Supplementary note: sequence changes in a helical minibinder against a fish C-type lectin domain-containing protein

The target is a C-type lectin domain-containing protein from Acanthomorphata, a large group of spiny-rayed fishes, and the binder is a minibinder of 94 residues. Every structure and every effect described here is computed by a structural model; the effects are plausible, but none has been measured.

Target sequence: EERADVEEAQAPDKQLFLCVSPVRFSFCPDGWFKHGARCFRFVNSPMSWHNAEEYCNSLGAQLPSASNPSEYRFLQQLTQTASQTTAWLGGFYLQSRWMWIDRQGFYYANWYSQATATSYPCIYLNSNKGWSNANCNTNLRFICSVSPGSC

Starting design: GPREAYREIVRIAREDPVGNAREIARRIGELYRELLEAVSRSDSERVHYTLRLVLFRYRHFKEKVAEGASADAIVRALRRVLAAIREAVDLLEQ

Backbone model:
């Protein structure tokens, strides 16, 4: 018996739980850390960029943007606290543009290195350098973020 | 219209997402072109962003189908593109 589990991302209880009240962004749930209006969580399980995005979505979250130096430093600190040096971010390349999966505008850039974007269309952070790009099938640890109204 | 096309793709996917994967990919490509034309007259950055997300996830889904990936990988990739399509259709109906 094969069941099609392609109903919309009718999230399991986790997404509904995370979206119950705006007040949860005054305090992040256990295991999530607040910066600005968002909550962040480091996931210490390496996955492809696509699988990492799906994992974040199962929690009601997304791979994060870094729209200014303060946000990027915070993400670096989160990565260092987890004893890791790299983590996927939500940056992806399509049709000559870099974009953030969490819908923030891609105006700030902090490239340490940039390989050919069509071959390496996914952005990862370095814990002590600007970010770089890689093949999206590479397994890296990652960060999830939740912002108000993401549900 | 796009909503009807989306619902038909979901119906086919629920029946047999792996066995129907190539047909689903074809229908998503057709729906994508329909959506692209519908939003070509929009200056909404949100609508255009969502269409790019559809395309990015669609390419990933097609890749998984073409390489004969596991059923789980195909279903995961399909769920991802359908979520983006639903968002795009919702935006068109606002």
């Amino acid at each position: 018996e094969e069941r099609a589990d392609v109903e919309e991302a009718q999230a399991p209880d986790k997404q509904l739980f995370l979206c119950v009240s705006p007040v949860r962004f005054s305090f992040c749930p256990d295991g999530w850390f607040k910066h600005g209006a968002r909550c962040f969580r480091f996931v210490n399980s390496p996955m492809s960029w696509h699988n990492a995005e799906e994992y974040c979505n199962s929690l009601g979250a997304q791979l994060p943007s870094a729209s200014n130096p303060s946000e990027y430093r915070f993400l670096q600190q989160l990565t260092q606290t987890a004893s890791q040096t790299t983590a996927w971010l939500g940056g992806f390349y399509l049709q000559s543009r870099w974009m953030w999966i969490d819908r923030q505008g891609f105006y700030y850039a902090n490239w340490y290195s940039q390989a050919t974007a069509t071959s390496y269309p996914c952005i990862y952070l370095n814990s002590n350098k600007g970010w770089s790009n890689a093949n999206c099938n590479t397994n890296l640890r990652f960060i999830c973020s939740v912002s108000p109204g993401s549900c | 219209g796009p909503r009807e096309a989306y619902r038909e793709i979901v119906r086919i996917a629920r029946e047999d997402p792996v066995g129907n994967a190539r047909e689903i990919a074809r229908r998503i490509g057709e729906l994508y072109r329909e959506l692209l034309e519908a939003v070509s007259r929009s200056d909404s950055e949100r609508v255009h962003y969502t269409l790019r997300l559809v395309l990015f996830r669609y390419r990933h889904f097609k890749e998984k189908v073409a390489e004969g990936a596991s059923a789980d990988a195909i279903v995961r990739a399909l769920r991802r593109v359908l979520a983006a399509i639903r968002e795009a259709v919702d935006l068109l109906e606002q």

The starting design faces the target mainly through its third and fourth helices. On helix 3, Tyr49 lies against target Met99, Trp100 and Arg103 and hydrogen-bonds to the backbone of Trp100 and Ile101, while Thr50 hydrogen-bonds to Arg103. Arg52 rests along target Arg97 and Met99, a contact that also sets two positive charges near each other, and Arg46 has the same like-charge problem with target Arg103. Leu53 covers target Ile101, Leu55 lies on Leu94 and Gln95, and Phe56 fills a patch made by Trp49, His50, Phe92 and Leu94. Further along, Arg57 forms a salt bridge with target Glu53, and His60 sits on target His50. On helix 4, Arg76, Arg79 and Arg80 gather around the acidic pair Glu53 and Glu54, with Arg80 also reaching Asn57, and Glu87 pairs with target Arg103. The starting design is the first incumbent, and each mutant below is compared with the incumbent of its moment.

The first mutant combines Val18 to His, in a loop, with Leu55 to Asn, on helix 3. Predicted binding is weaker, and the incumbent stays. Residue 18 has no steady target contact in either form. At position 55, Leu covers target Leu94 and Gln95, whereas Asn keeps only Leu94. Arg80 also gives up Glu53 and Asn57 and settles on His50. A likely reason is that a polar Asn suits the greasy surface of Leu94 less well than Leu does, though the two mutations are not separated.

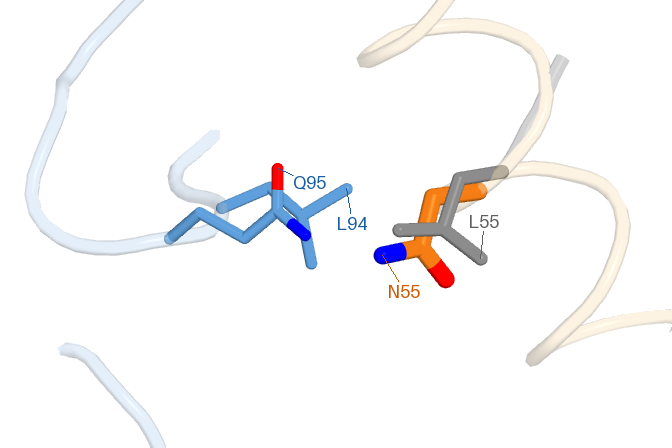
Close-up of Leu55 to Asn, with the old side chain in gray, the new one in orange and target residues Leu94 and Gln95 in blue. Dashes in these pictures mark polar contacts in a single prediction; only those that persist from model to model count as bonds in the text.

The next mutant carries a single mutation, Phe56 to Leu, on helix 3. It is predicted to stabilize the complex, and it becomes the incumbent. The smaller Leu still touches target Trp49, His50 and Phe92 but gives up Leu94. Elsewhere, Arg52 gains a hydrogen bond to Gln95, while Tyr49 loses its bond to the Trp100 backbone and Arg80 loses its contact with Asn57. Leu is still fully hydrophobic, so it presumably suits this patch with less bulk.

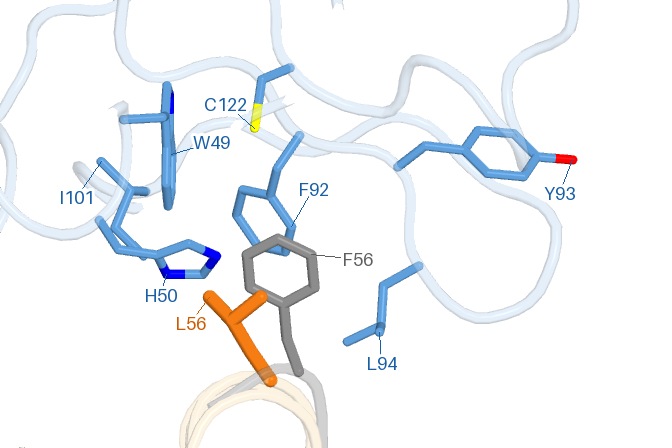
Close-up of Phe56 to Leu, with target residues Trp49, His50, Phe92, Tyr93, Leu94, Ile101 and Cys122.

Ala13 to Ile, on helix 1, is then paired with Tyr49 to Lys, on helix 3. The predicted loss is large, and the incumbent is kept. Before the change, Ala13 touches target Val6, and Tyr49 covers Met99 and Arg103 while hydrogen-bonding to the backbone of Ile101. With both mutations, the model no longer places the binder reliably, so the new contacts cannot be read. Lys would bring a positive charge towards target Arg103 in place of an aromatic ring, which may account for part of the loss; the share due to Ile13 is unknown.

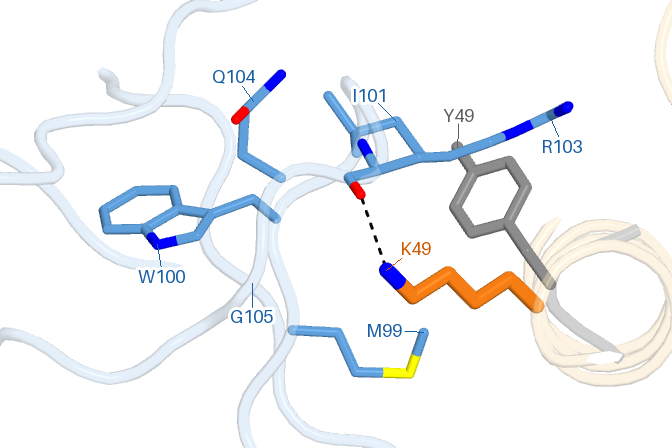
Close-up of Tyr49 to Lys, with target residues Met99, Trp100, Ile101, Arg103, Gln104 and Gly105.

Three arginines change together in the following mutant: Arg52 to Glu, Arg57 to Thr and Arg76 to Glu. The complex is predicted to be strongly destabilized, and the mutant is dropped. In the incumbent, Arg52 hydrogen-bonds to target Gln95 and lies along Arg97 and Met99, Arg57 holds Glu53 and Asn57, and Arg76 pairs with Glu54. The mutant has no trustworthy pose. The inferred cause is charge: two salt bridges to target acids disappear, and Glu76 would face Glu54 with the same sign. The three contributions remain tangled.

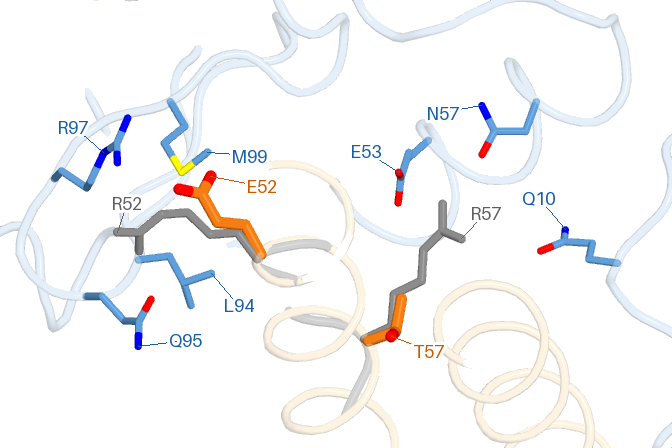
Close-up of Arg52 to Glu and Arg57 to Thr, with the variant laid onto the earlier design's pose and target residues Gln10, Glu53, Asn57, Leu94, Gln95, Arg97 and Met99.

Arg59 to Met, on helix 3, comes with Asp72 to Arg and Leu82 to Lys, both on helix 4. Predicted binding is weaker, and the incumbent remains. Arg59 lies on target Leu94, but Met59 only grazes it. Residue 72 has no steady partner before or after, and Lys82 loses the slight touch that Leu82 has with Val6. The whole pose also moves, so no single mutation can be blamed.

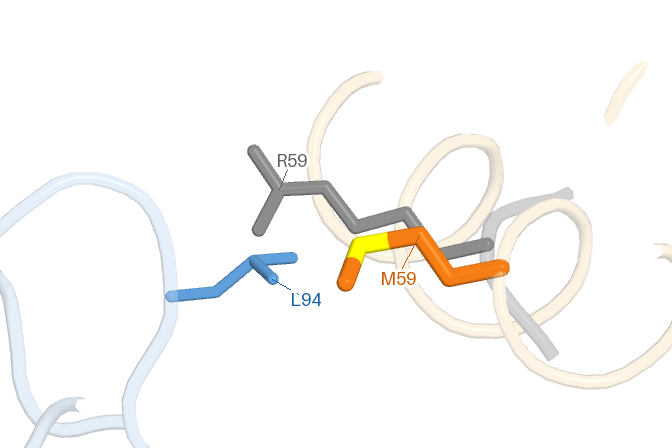
Close-up of Arg59 to Met, with target residue Leu94.

The next mutant brings three helix 4 mutations: Arg76 to Lys, Leu78 to Tyr and Ala83 to Phe. Predicted binding is essentially unchanged, and the incumbent is retained. Lys76 keeps the salt bridge with target Glu54, as expected when one positive side chain replaces another. Tyr78 loses a faint touch on Val6, and residue 83 exchanges Ala9 for Glu8 as the pose shifts.

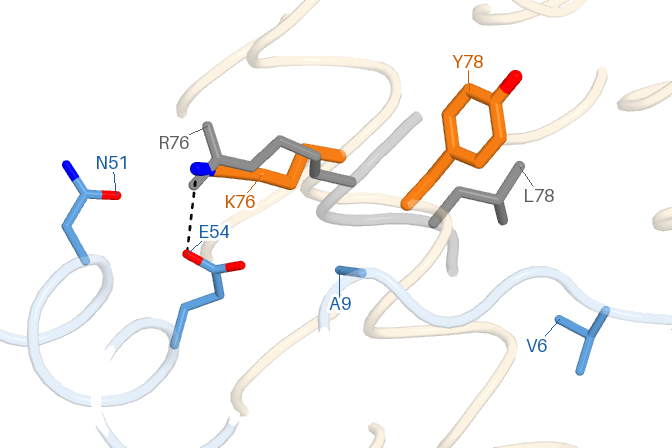
Close-up of Arg76 to Lys and Leu78 to Tyr, with target residues Val6, Ala9, Asn51 and Glu54.

Arg46 to Glu, on helix 3, is tried with Asp72 to Val, on helix 4. The predicted effect is again close to neutral, and the incumbent holds. Arg46 sits near target Arg103 with the same charge; Glu46 removes that clash but makes only glancing contact, so no salt bridge takes its place. Val72 touches nothing. Arg52 meanwhile loses its hydrogen bond to Gln95 and its contact with Arg97, which may offset any relief.

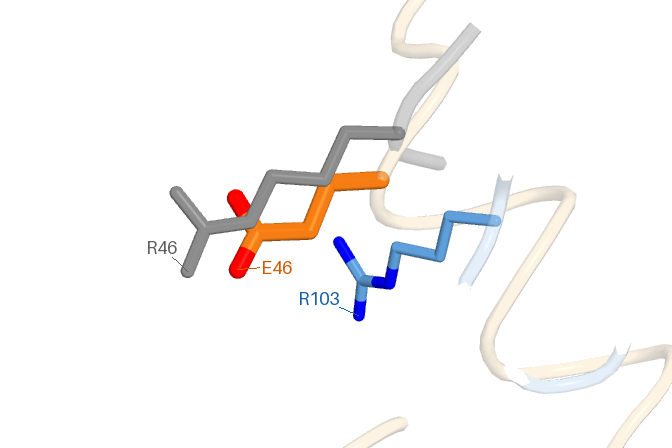
Close-up of Arg46 to Glu, with target residue Arg103.

Tyr32 to Trp, on helix 2, and Leu53 to Tyr, on helix 3, go in together. Predicted binding is weaker, and the incumbent stays. Trp32 brushes target Gln95 just as Tyr32 does. Tyr53 sits more firmly on Ile101 than Leu53, which only skims Ile101 and Glu53. The pose shifts, however, and Tyr49 loses its hydrogen bond to the Ile101 backbone, while Arg52 trades its bond to Gln95 itself for one to that residue's backbone. The extra contact at 53 evidently does not make up for the rest.

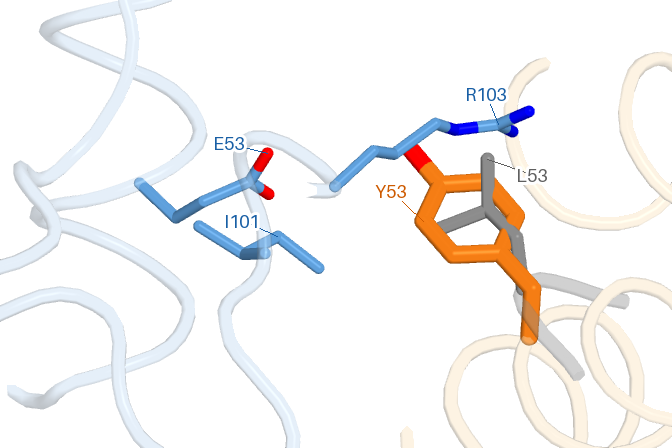
Close-up of Leu53 to Tyr, with target residues Glu53, Ile101 and Arg103.

Arg14 to Pro, on helix 1, joins Tyr49 to Asn, on helix 3. The predicted loss is large, and the mutant is not carried forward. Arg14 rests on target Glu7, and Pro14 has no steady contact. Asn49 still reaches Met99 but loses both Arg103 and the hydrogen bond to the Ile101 backbone. Asn is smaller than Tyr and lacks its ring, which plausibly explains the lost cover, but proline also tends to disturb helices, so the two effects cannot be divided.

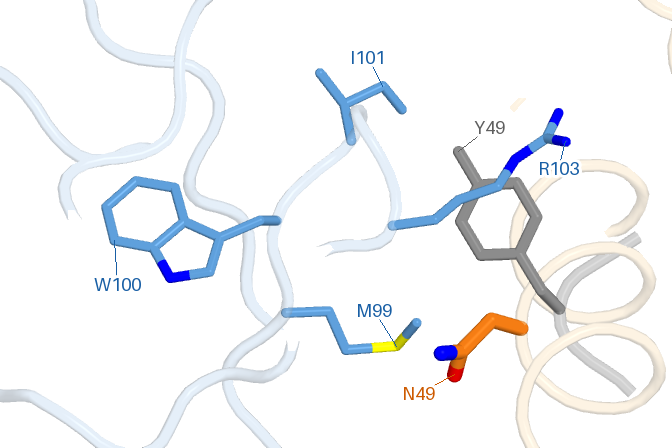
Close-up of Tyr49 to Asn, with target residues Met99, Trp100, Ile101 and Arg103.

Arg52 to Gln and Arg57 to Lys, both on helix 3, make up the next mutant. It is predicted to destabilize the complex, though less severely than the mutant just described, and the incumbent is kept. Gln52 hydrogen-bonds to target Arg97 and touches Met99 but gives up Gln95. Lys57 keeps the salt bridge with Glu53 and loses the hydrogen bond to Asn57. Removing the like charge near Arg97 therefore brings no predicted benefit here, perhaps because the shorter Gln covers less of the surface.

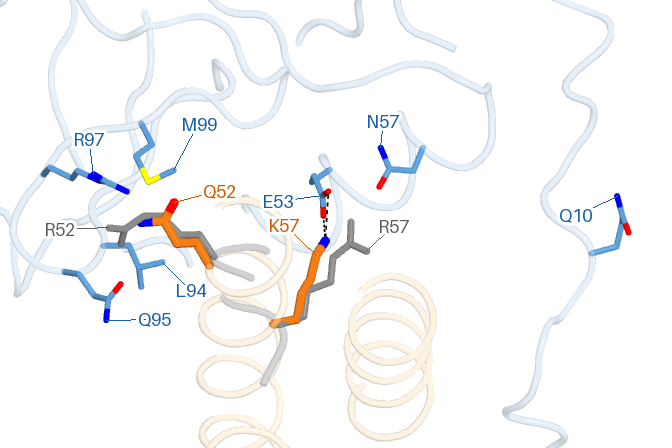
Close-up of Arg52 to Gln and Arg57 to Lys, with target residues Gln10, Glu53, Asn57, Leu94, Gln95, Arg97 and Met99.

Tyr49 to Glu is combined with Arg52 to Gln. A large predicted loss follows, and the incumbent stands. The incumbent's Tyr49 contacts with Met99, Arg103 and the Ile101 backbone, and Arg52's with Gln95, Arg97 and Met99, cannot be traced in the mutant, whose pose is unreliable. Glu49 could in principle attract target Arg103, yet that does not rescue the design; a charged group probably suits the Met99 surface poorly.

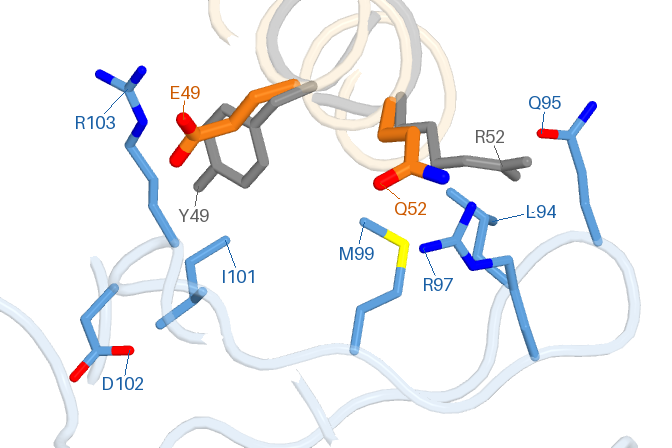
Close-up of Arg52 to Gln and Tyr49 to Glu, with the variant laid onto the earlier design's pose and target residues Leu94, Gln95, Arg97, Met99, Ile101, Asp102 and Arg103.

Val18 to Ala, Arg46 to Glu and His60 to Arg come next. Predicted binding is stronger, and this mutant becomes the incumbent. Ala18 and Glu46 make no steady contact, though Glu46 does remove the like charge near target Arg103. Arg60 keeps His50 and adds a hydrogen bond to Asn51 and a salt bridge with Glu54, a natural match of opposite charges. As the pose shifts, Glu45 pairs with Arg97, and Arg80 takes over Glu54 from Arg76. Arg60 has the clearest new contacts, but the gain belongs to the set.

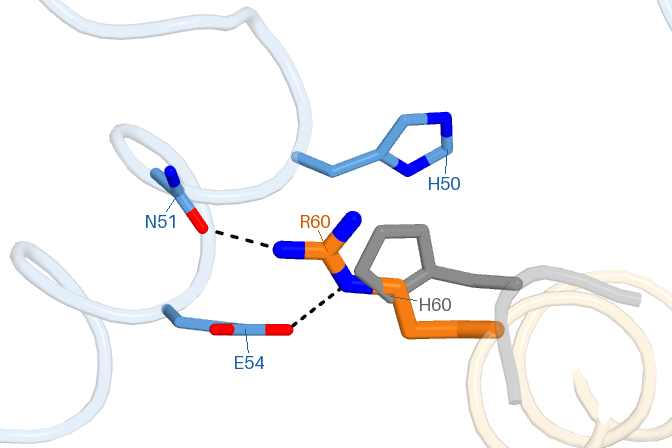
Close-up of His60 to Arg, with target residues His50, Asn51 and Glu54.

Glu45 to Asp and Leu56 to Val, both on helix 3, are small trims. The predicted loss is nonetheless large, and the incumbent remains. Asp45 loses the salt bridge with target Arg97, and Val56 keeps Phe92 but lets go of Trp49. Both side chains are shorter than those they replace, which may be why they fall short; which one matters more is not resolved.

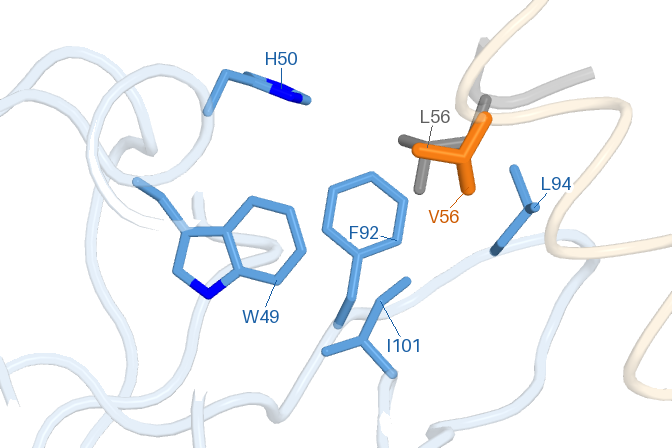
Close-up of Leu56 to Val, with target residues Trp49, His50, Phe92, Leu94 and Ile101.

Arg52 to Glu and Arg57 to Glu reverse two charges on helix 3. The complex is predicted to be far less stable, and the mutant is set aside. Arg52 spans Leu94, Gln95, Arg97 and Met99, and Arg57 pairs with Glu53; after the change, no dependable pose remains. Glu57 would repel target Glu53, a probable contributor, while the effect of Glu52 cannot be isolated.

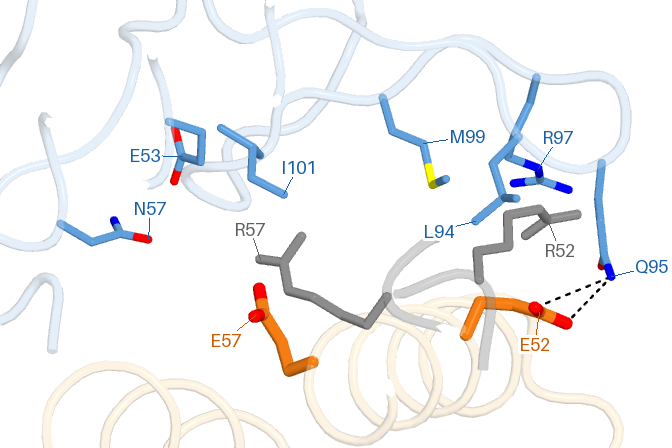
Close-up of Arg52 to Glu and Arg57 to Glu, with target residues Glu53, Asn57, Leu94, Gln95, Arg97, Met99 and Ile101.

Leu36 to Arg, on helix 2, and Glu63 to Gln, on helix 3, follow. They bring a predicted gain and form the new incumbent. Neither position has a steady target contact before or after, and the Glu45 salt bridge with Arg97 is even lost. The contacts do not explain this result.

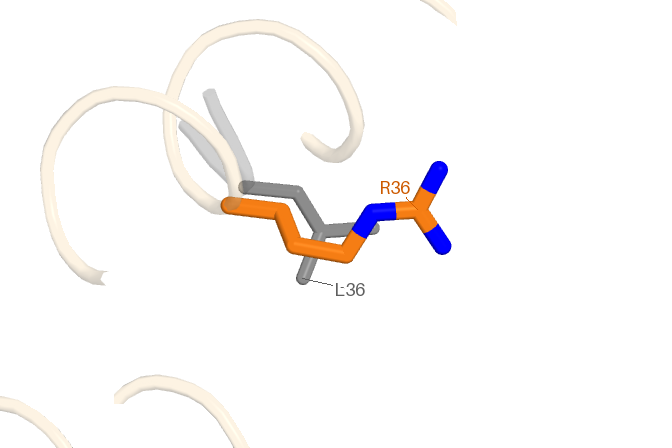
Close-up of Leu36 to Arg, with no target residue close enough to be drawn.

Pro2 to Ile, on helix 1, and Leu82 to Phe, on helix 4, are made together. Predicted binding is stronger once more, and the mutant replaces the incumbent. Ile2 touches nothing on the target. Phe82 settles on target Val6, where Leu82 has no steady contact, a sensible pairing of hydrophobic groups. Arg79 gains a hydrogen bond to the Glu8 backbone and Arg86 a salt bridge with Glu7, while Arg80 loses Glu54. The share due to Ile2 is unresolved.

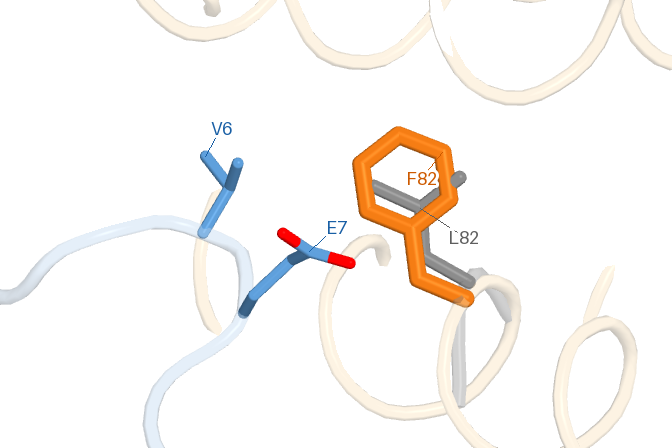
Close-up of Leu82 to Phe, with the old binder laid onto the new pose and target residues Val6 and Glu7.

This last incumbent is the best design overall, with a large predicted gain over the start. It carries Pro2 to Ile, Val18 to Ala, Leu36 to Arg, Arg46 to Glu, Phe56 to Leu, His60 to Arg, Glu63 to Gln and Leu82 to Phe.

Final design: GIREAYREIVRIAREDPAGNAREIARRIGELYRELREAVSRSDSEEVHYTLRLVLLRYRRFKQKVAEGASADAIVRALRRVFAAIREAVDLLEQ

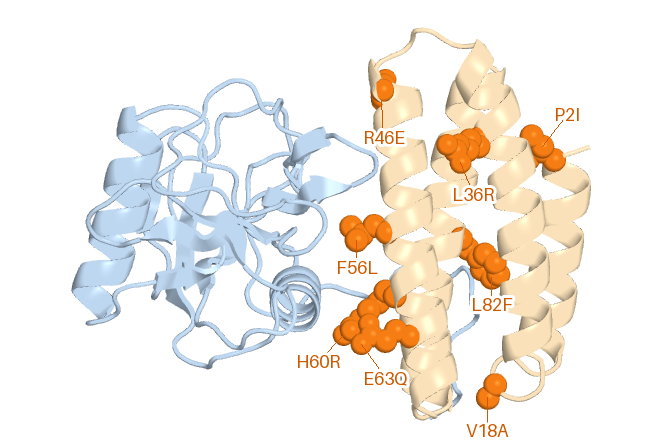
The whole final complex, with the target in pale blue, the binder in pale orange and the side chains that differ from the start as orange spheres.

Taken together, the predictions favor a binder whose third helix presents a hydrophobic and aromatic stripe flanked by positive charge. Position 49 wants Tyr, over target Met99 and Arg103; Lys, Asn and Glu all come with large predicted losses, though always alongside another mutation. Position 56 wants a mid-sized hydrophobic group against Phe92: Leu is favored over Phe on its own, and Val does badly in a pair. Leu also looks the better choice at 55. Arg52 is best left alone despite its nearness to target Arg97, since Gln and Glu appear only in weakened mutants. Around target Glu53 and Glu54, positions 57, 60, 76 and 80 suit positive side chains; Lys is tolerated at 76, and acids at 57 or 76 are best avoided. Near target Val6, position 82 seems to prefer a hydrophobic group, ideally Phe, to Lys. Close by, Arg14, Arg79 and Arg86 meet the target's acidic loop, and proline at 14 is a risk. Glu at 46 appears harmless and may help. Finally, the gain seen with Arg36 and Gln63 is a reminder that some predicted improvements arise away from the interface, for reasons the contacts do not show.